Designing a Minibinder Against MarR

The target is the multiple antibiotic resistance protein MarR from Burkholderiaceae, one of a family of bacterial transcription regulators.

Target sequence: MDKTYENRIGYLIADVARLNGRLFDRRAKRIGLTRAQSRVLAYLTWKGEMNQARLAEWLEITPISLTRLLDRMESYGWIERIANDDDRRAFVIRLTDKSREIFPQMLEVGDTVADDGLRGFTPDERDTLVRLLGRVRHNLIDCGGE

Starting minibinder, 63 residues: MTEREKMYKKLKRIISENVPQEENRKYALSLAEKYAKDDDKLRIIYELSAHMAGEGYKFFGFL

Here is the predicted structure of the unmutated complex.
């Protein structure tokens, strides 16, 4: 068995993720967002309003890192902290109209990054890549219960 | 139905079933409607929504 091939896959996945994120950050500057801020907006939209601890879990970052990110986002008007009627001591993080207005442009930036990364791929190649990476993801999720 | 129409119907179902906050659900549905005839943007929203719902894994943009 060729262990060199397996080592290349792990490195390649990490490198592709890093390059993808850097390209997104470069292009999203024009709309005033970073990748980290864009992830906050996406998770709040699809998962709903939540407190900081829950959001940090979804984003897989430390609560301290998230606090800094949210302070900046609130100062720019992307989110607001509001009292939760069901838990008067907790604040929930909520999207603003400003973030809803920018969301289509955010998605478009993400699409341009994805399209450039897959430039020259046939439809079959794109489907195969997604399916094979999905299999890797599924296997790793199964291991997470250990 | 056309492939776009099938995708649009699937997208509305995913949003309705998986976006818990009414304000956000209405917003996501409005995006789907806005782009219902834009193949590229509809696909992006569909892929993001499917990813968030755990039904697919095809979106690499900013996630």
């Amino acid at each position: 068995m060729d262990k060199t091939y397996e080592n290349r896959i792990g490195y390649l996945i990490a490198d592709v993720a890093r390059l993808n994120g850097r390209l997104f950050d470069r292009r999203a500057k024009r709309i005033g967002l970073t990748r980290a801020q864009s992830r906050v907006l996406a998770y709040l939209t699809w998962k709903g309003e939540m407190n900081q601890a829950r959001l940090a879990e979804w984003l897989e970052i430390t609560p301290i890192s998230l606090t800094r990110l949210l302070d900046r986002m609130e100062s720019y008007g992307w989110i607001e902290r509001i009292a939760n009627d069901d838990d008067r001591r907790a604040f929930v993080i909520r999207l603003t109209d400003k973030s809803r207005e920018i969301f289509p442009q955010m998605l478009e930036v993400g699409d341009t990054v994805a399209d450039d990364g897959l430039r020259g791929f046939t439809p079959d190649e794109r489907d195969t890549l997604v399916r094979l990476l999905g299999r890797v993801r599924h296997n790793l999720i199964d291991c997470g219960g250990e | 139905m056309t492939e776009r129409e099938k995708m649009y119907k699937k997208l509305k179902r995913i949003i309705s079933e998986n976006v818990p906050q009414e304000e956000n659900r209405k917003y996501a549905l409005s995006l789907a409607e806005k782009y219902a005839k834009d193949d590229d943007k509809l696909r992006i929203i569909y892929e993001l929504s499917a990813h968030m719902a755990g039904e697919g894994y095809k979106f690499f943009g900013f996630l």

The site is mostly helical. It combines nonpolar side chains, such as target Phe24, Trp46, Phe103 and Leu107, with charged ones, such as target Arg100 and Asp111. The binder meets it with its second and third helices, a connecting loop and its tail. Target residues are labelled as such throughout, and all others belong to the binder.

Structures and binding changes alike are computed here, not measured. Each variant is built on the running best, initially the starting design, and compared with it.

Asn18, in the first helix, only grazes target Trp46. Does Asn18→Met help, hurt or leave binding alone?

Prediction: It hurts. The variant has no reliable modelled pose, so contacts cannot explain why a longer, greasier side chain fares worse.

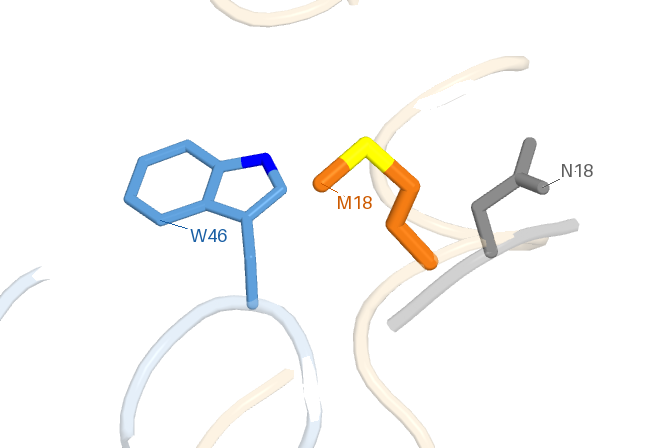
Asn18→Met overlaid on the earlier pose near target Trp46, with the old side chain gray, the new one orange and the target blue. Dashes in these pictures mark polar contacts in a single prediction; some don't hold up in repeat predictions, and the text doesn't count them.

Gln21→Gly/Lys58→Trp/Phe62→Tyr alters three loop residues. Gln21 rests on target Gly48 and Lys58 on target Val130, while Phe62 nestles among target Phe24, Ser38, Arg39, Ala42, Met106 and Leu107. Keep or toss?

Prediction: Toss; binding worsens. The binder cannot be placed with confidence. A hydroxyl may be unwelcome in the largely nonpolar pocket around Phe62, but any of the substitutions could be responsible.

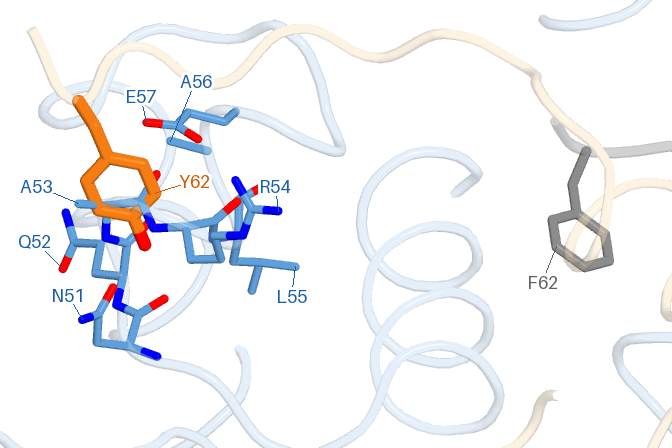
Phe62→Tyr overlaid on the earlier pose, with target Asn51 through Glu57.

In the second helix, Tyr27 lies against target Arg100 and hydrogen-bonds to its backbone, while Leu31 brushes target Phe103 and Pro104. How would you describe the impact of Tyr27→Glu/Leu31→Ile on binding?

Prediction: Negative, most likely. No dependable pose emerges. Glutamate could in principle pair with the arginine, but may be poor compensation for a lost ring. The isoleucine's share is unknown.

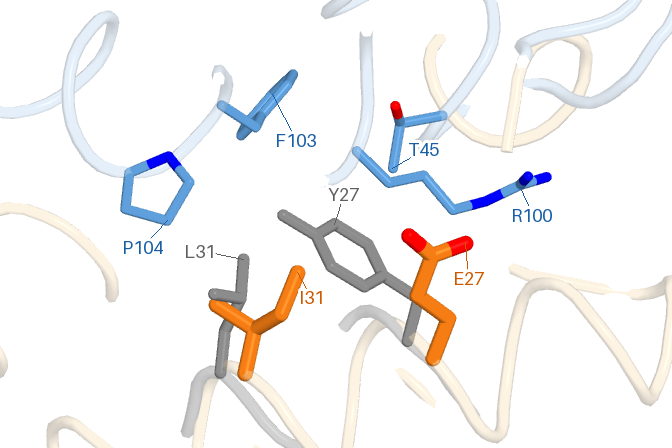
Tyr27→Glu/Leu31→Ile on the earlier pose, with target Thr45, Arg100, Phe103 and Pro104.

In the third helix, Ile44 contacts target Leu107 and Asp111, and Ser49 touches and hydrogen-bonds to target Trp46. Would Ile44→Tyr/Ser49→Ala hurt how the binder sticks?

Prediction: Yes, it is expected to hurt. The pose is uncertain, so crowding by the tyrosine is only a guess, and the two substitutions cannot be judged separately.

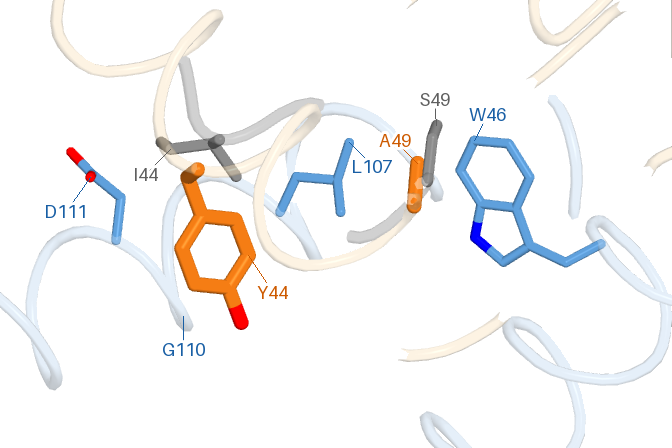
Ile44→Tyr/Ser49→Ala with target Trp46, Leu107, Gly110 and Asp111.

Asn24, in the second helix, sits against target Thr45 and hydrogen-bonds to target Arg100 and the backbone of target Leu44. Is Asn24→Arg helpful, harmful or neutral for binding?

Prediction: Harmful. The new contacts are unresolved, but arginine is probably too long to reproduce the small amide's bonds, and it brings positive charge toward target Arg100.

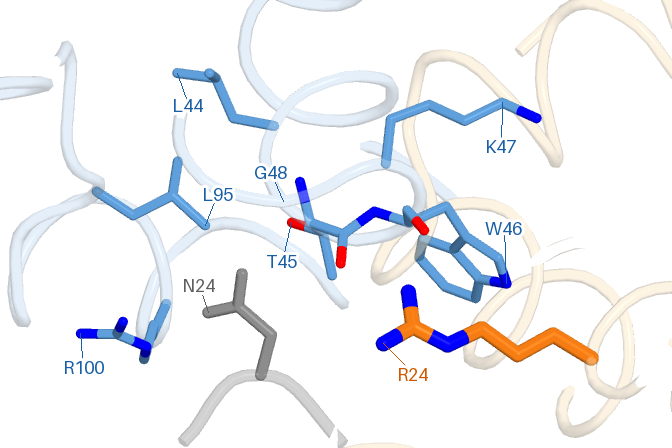
Asn24→Arg on the earlier pose, with target Leu44, Thr45, Arg100 and their neighbours.

Ala28, in the second helix, makes no lasting contact with the target, and Ser49 has its hydrogen bond to target Trp46. Would you keep or toss Ala28→Leu/Ser49→Ala?

Prediction: Keep; binding improves greatly, and this becomes the running best. Leu28 reaches target Thr45 and Trp46. Ala49 stays against that tryptophan without the hydrogen bond, and Ile14 joins it there, although Leu48 loses touch with the ring. The tryptophan may prefer these less polar surroundings, but neither substitution can take the credit alone.

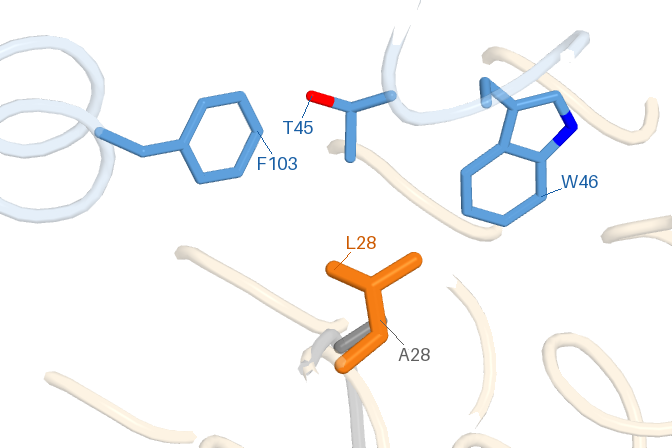
Ala28→Leu with target Thr45, Trp46 and Phe103.

Ala49→Ile/Phe59→Ile/Phe62→Ile enlarges the alanine beside target Trp46 and replaces two rings in the tail. Phe59 only skims target Asn20, Gly110, Ala114 and Leu133, whereas Phe62 occupies its pocket. What is the impact on binding?

Prediction: Most likely strongly negative. Ile49 still meets target Trp46, but Leu28 no longer does. Ile59 has no stable partner, and Ile62 merely grazes target Arg35. The vacated pocket is a plausible cause, perhaps compounded by bulk at position 49.

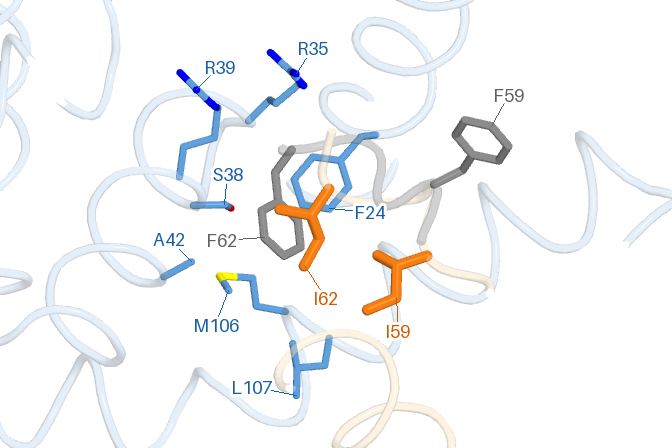
Phe59→Ile/Phe62→Ile with target Phe24, Arg35, Ala42, Met106 and Leu107.

Asn24 now hydrogen-bonds to the backbones of target Leu44 and Thr45, as well as to target Arg100. Would Asn24→Trp weaken the binder's hold?

Prediction: Yes, severely. No trustworthy pose is found. As with arginine, a large side chain probably cannot fit where a compact hydrogen-bond donor and acceptor sits so close to the target's backbone.

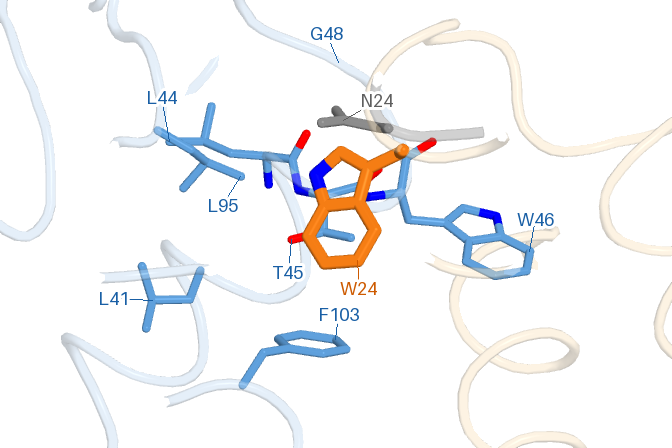
Asn24→Trp on the earlier pose, with target Leu44, Thr45, Trp46 and their neighbours.

In the third helix, Lys41 forms a salt bridge with target Glu108, and Ile45 lightly touches target Leu107. Does Lys41→Leu/Ile45→Leu help binding, hurt it or do neither?

Prediction: It hurts. Leu41 lies against target Glu108 but cannot pair with its charge, while Leu45 remains marginal. The missing salt bridge seems the likelier cause.

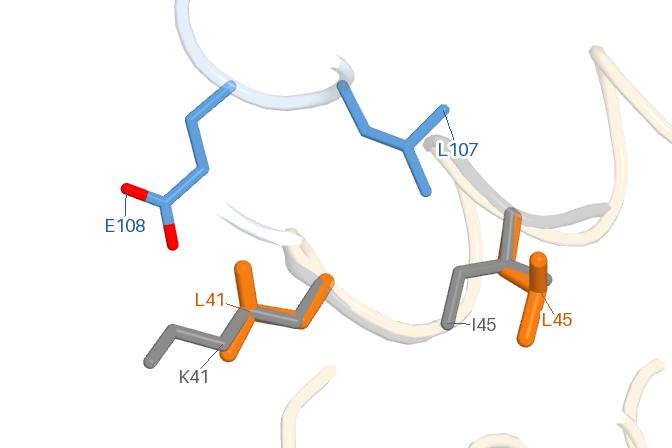
Lys41→Leu/Ile45→Leu with target Leu107 and Glu108.

In the running best, Asn18 rests on target Trp46, Leu48 lies on target Phe103 and Leu107, and Lys58 forms a salt bridge with target Asp111. Keep or toss Asn18→Val/Leu48→Asp/Lys58→His?

Prediction: Toss; binding worsens. Asp48 hydrogen-bonds to target Trp46, but Val18 hardly reaches that ring and His58 loses the salt bridge. Placing a carboxylate on a nonpolar patch may cost more than one hydrogen bond repays, though all three substitutions could contribute.

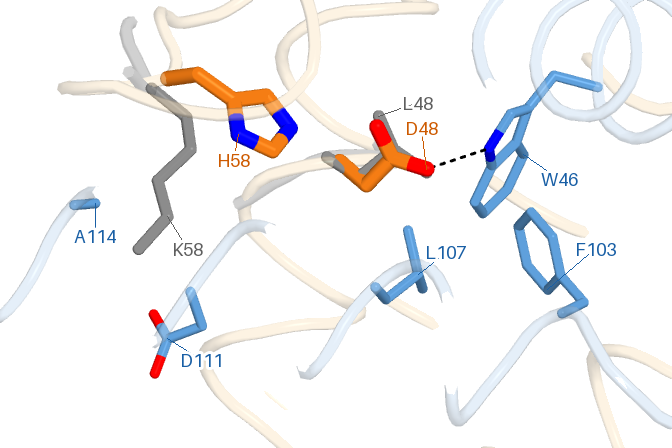
Leu48→Asp/Lys58→His with target Trp46, Phe103, Leu107, Asp111 and Ala114.

Leu48→Tyr/Ala49→Tyr/Phe62→Val changes the leucine on target Phe103 and Leu107, the alanine on target Trp46 and the tail's pocket-filling ring. How would you describe its effect on binding?

Prediction: Very negative, most likely. Tyr48 contacts target Leu107, Tyr49 meets target Trp46 and Phe103, and Val62 finds no steady partner. As in the isoleucine triple, the pocket is vacated and Leu28 parts from target Trp46, so the same problems may be at work.

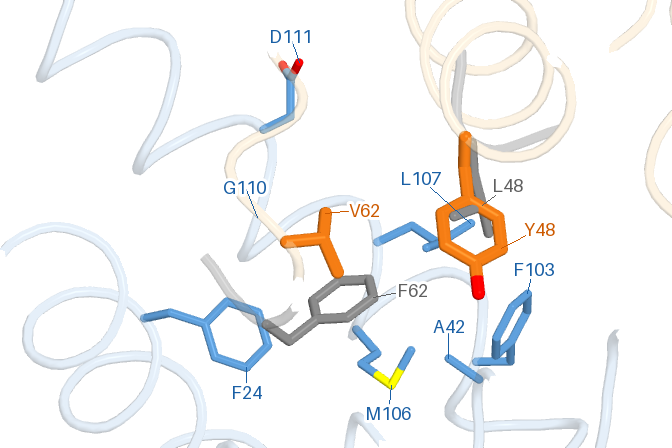
Leu48→Tyr/Phe62→Val with target Phe24, Ala42, Phe103, Met106 and Leu107.

Leu48 still lies in the third helix against target Phe103 and Leu107. Would Leu48→Tyr alone hurt binding?

Prediction: No, it should help a great deal, and it becomes the running best. Tyr48 retains both contacts, extends to target Ala42 and Trp46, and hydrogen-bonds to their backbones. Its ring appears to span this nonpolar patch better than leucine can. That suggests the preceding variant suffers from its substitutions at 49 or 62, or from the combination.

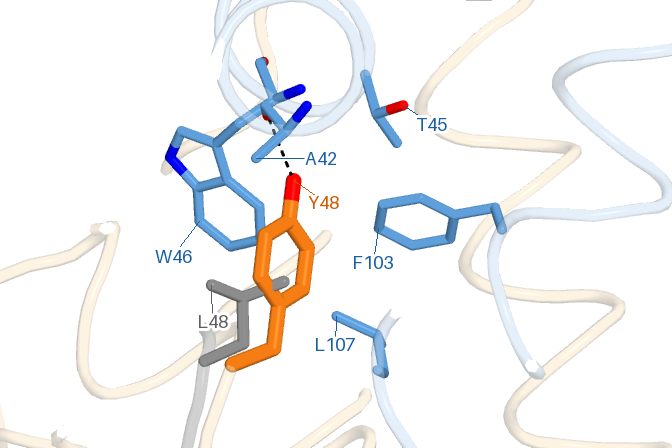
Leu48→Tyr with target Ala42, Thr45, Trp46, Phe103 and Leu107.

Leu28 leans on target Thr45 and Trp46. Is Leu28→Phe helpful, harmful or neutral for binding?

Prediction: About neutral, so leucine stays. Phe28 adds a contact with target Phe103, but Asn24 stops packing against target Thr45 and Tyr48 loses its bond to the backbone of target Trp46. Gains and losses may cancel.

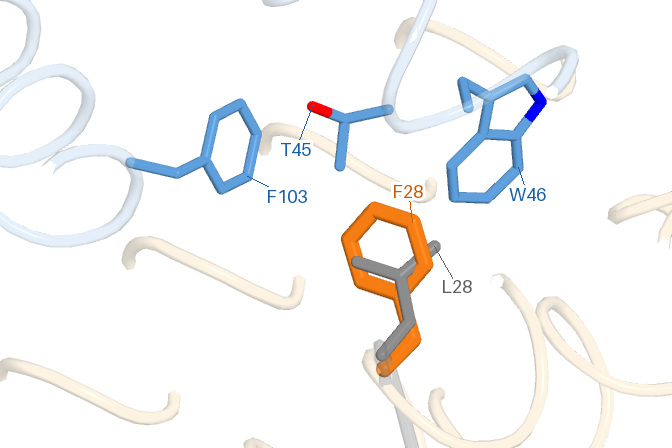
Leu28→Phe with target Thr45, Trp46 and Phe103.

Leu28→Ser puts a small polar group at the same spot beside target Thr45 and Trp46. Keep or toss?

Prediction: Either; binding is essentially unaffected, and the running best stands. Ser28 only brushes target Thr45, while Ile15 comes to touch target Trp46. With Tyr48 present, the interface seems to depend little on side-chain size at position 28.

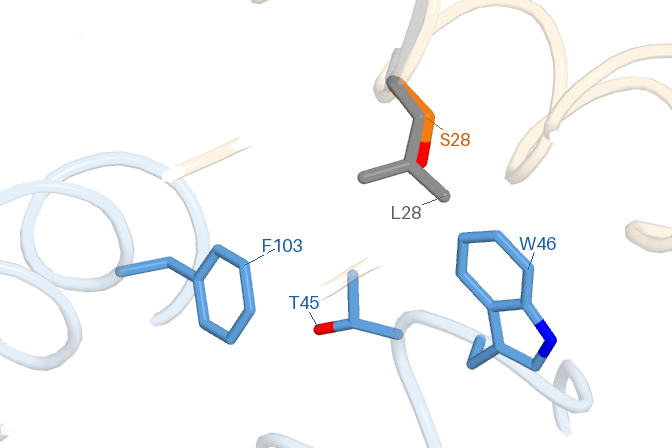
Leu28→Ser with target Thr45, Trp46 and Phe103.

Tyr27 now covers target Thr45, Arg100 and Phe103 and bonds to the arginine's backbone, while Phe59 skims target Asn20, Gly110 and Ala114. What impact does Tyr27→Thr/Phe59→Thr have on binding?

Prediction: A large negative one, most likely. Thr27 scarcely reaches target Arg100, Thr59 makes no lasting contact, and Lys58 loses its salt bridge to target Asp111. Threonine is probably too short to stand in for Tyr27, though disturbance of the tail may matter too.

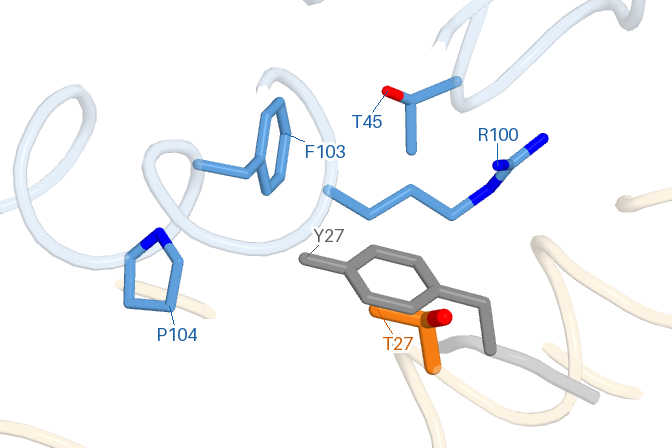
Tyr27→Thr with target Thr45, Arg100, Phe103 and Pro104.

Asp40→Lys/Ile45→Leu/Tyr48→Phe lies wholly in the third helix. Asp40 has no regular target partner, Ile45 grazes target Leu107, and Tyr48 spans its patch while bonding to the backbones of target Ala42 and Trp46. Would this hurt how the binder sticks?

Prediction: No, it should help, and all three substitutions enter the running best. Phe48 stays against target Ala42, Trp46, Phe103 and Leu107 without the hydrogen bonds, suggesting that the ring matters more than the hydroxyl. Lys40 just reaches target Asp111, where a positive charge may be more welcome than a negative one, and Leu45 remains marginal. Their separate contributions are unknown.

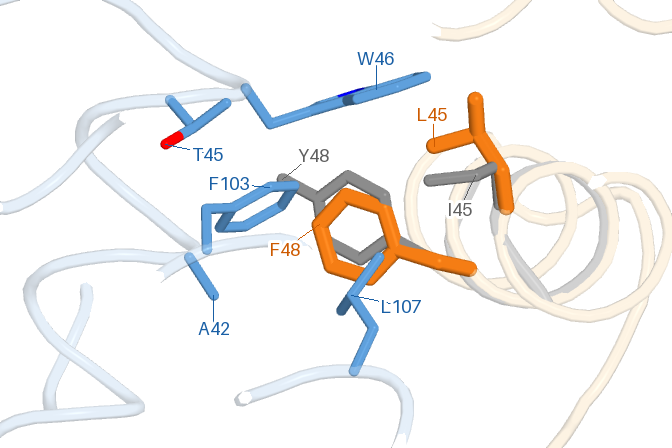
Ile45→Leu/Tyr48→Phe with target Ala42, Thr45, Trp46, Phe103 and Leu107.

In the tail, Phe62 sits among target Phe24, Ser38, Ala42, Met106 and Leu107. Does Phe62→Trp help, hurt or leave binding unchanged?

Prediction: It hurts. Trp62 touches target Leu107 and Gly110 but misses the rest of the pocket, and Lys58 parts from target Asp111. The double ring is probably too large to sit where phenylalanine does.

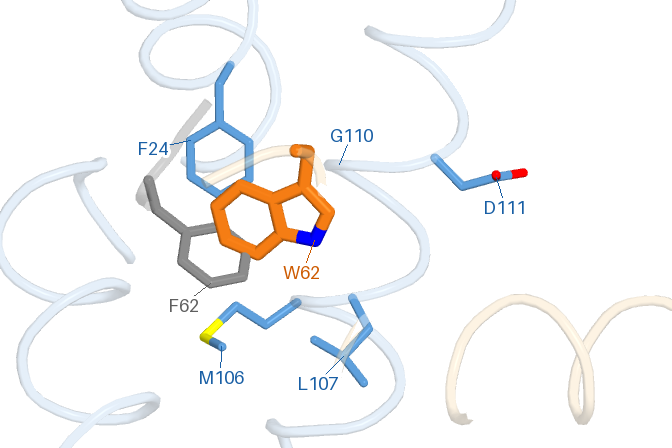
Phe62→Trp, with the old binder overlaid on the new pose, near target Phe24, Met106, Leu107, Gly110 and Asp111.

The best design overall carries Ala28→Leu/Asp40→Lys/Ile45→Leu/Leu48→Phe/Ser49→Ala. It is predicted to bind far better than the start, with a confidently modelled interface.

Final sequence: MTEREKMYKKLKRIISENVPQEENRKYLLSLAEKYAKDDKKLRILYEFAAHMAGEGYKFFGFL

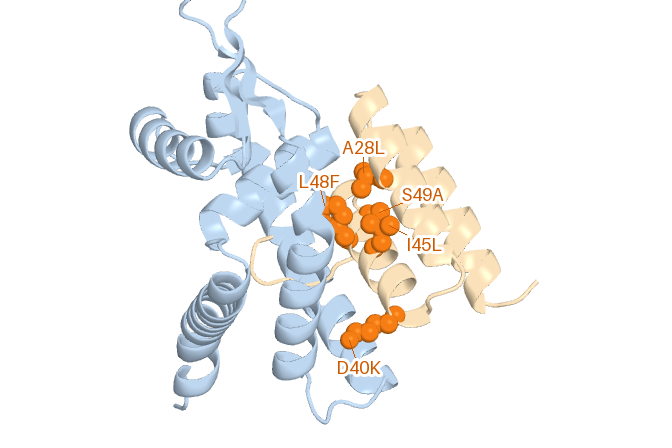
The final complex, with the target pale blue, the binder pale orange and side chains that differ from the start as orange spheres.

Against this target, the predictions favor an aromatic ring at binder position 48, spanning target Ala42, Trp46, Phe103 and Leu107. Tyrosine and phenylalanine both serve there. They also favor phenylalanine at 62 for the pocket by target Phe24 and Met106, a compact asparagine at 24 to bond with the target's backbone, and tyrosine at 27 along target Arg100. Alanine suits 49, beside target Trp46, and lysines suit 41 and 58, near target Glu108 and Asp111. The evidence for positions 27, 41, 49 and 58 comes only from combined substitutions, so it is less certain. Position 28 accepts leucine, phenylalanine or serine about equally when Tyr48 is present.

The predictions argue against long or bulky side chains at 24 and tryptophan at 62. More tentatively, they also disfavor tyrosine or small branched residues at 62, bulk at 49, negative charge at 48 and loss of the ring at 27.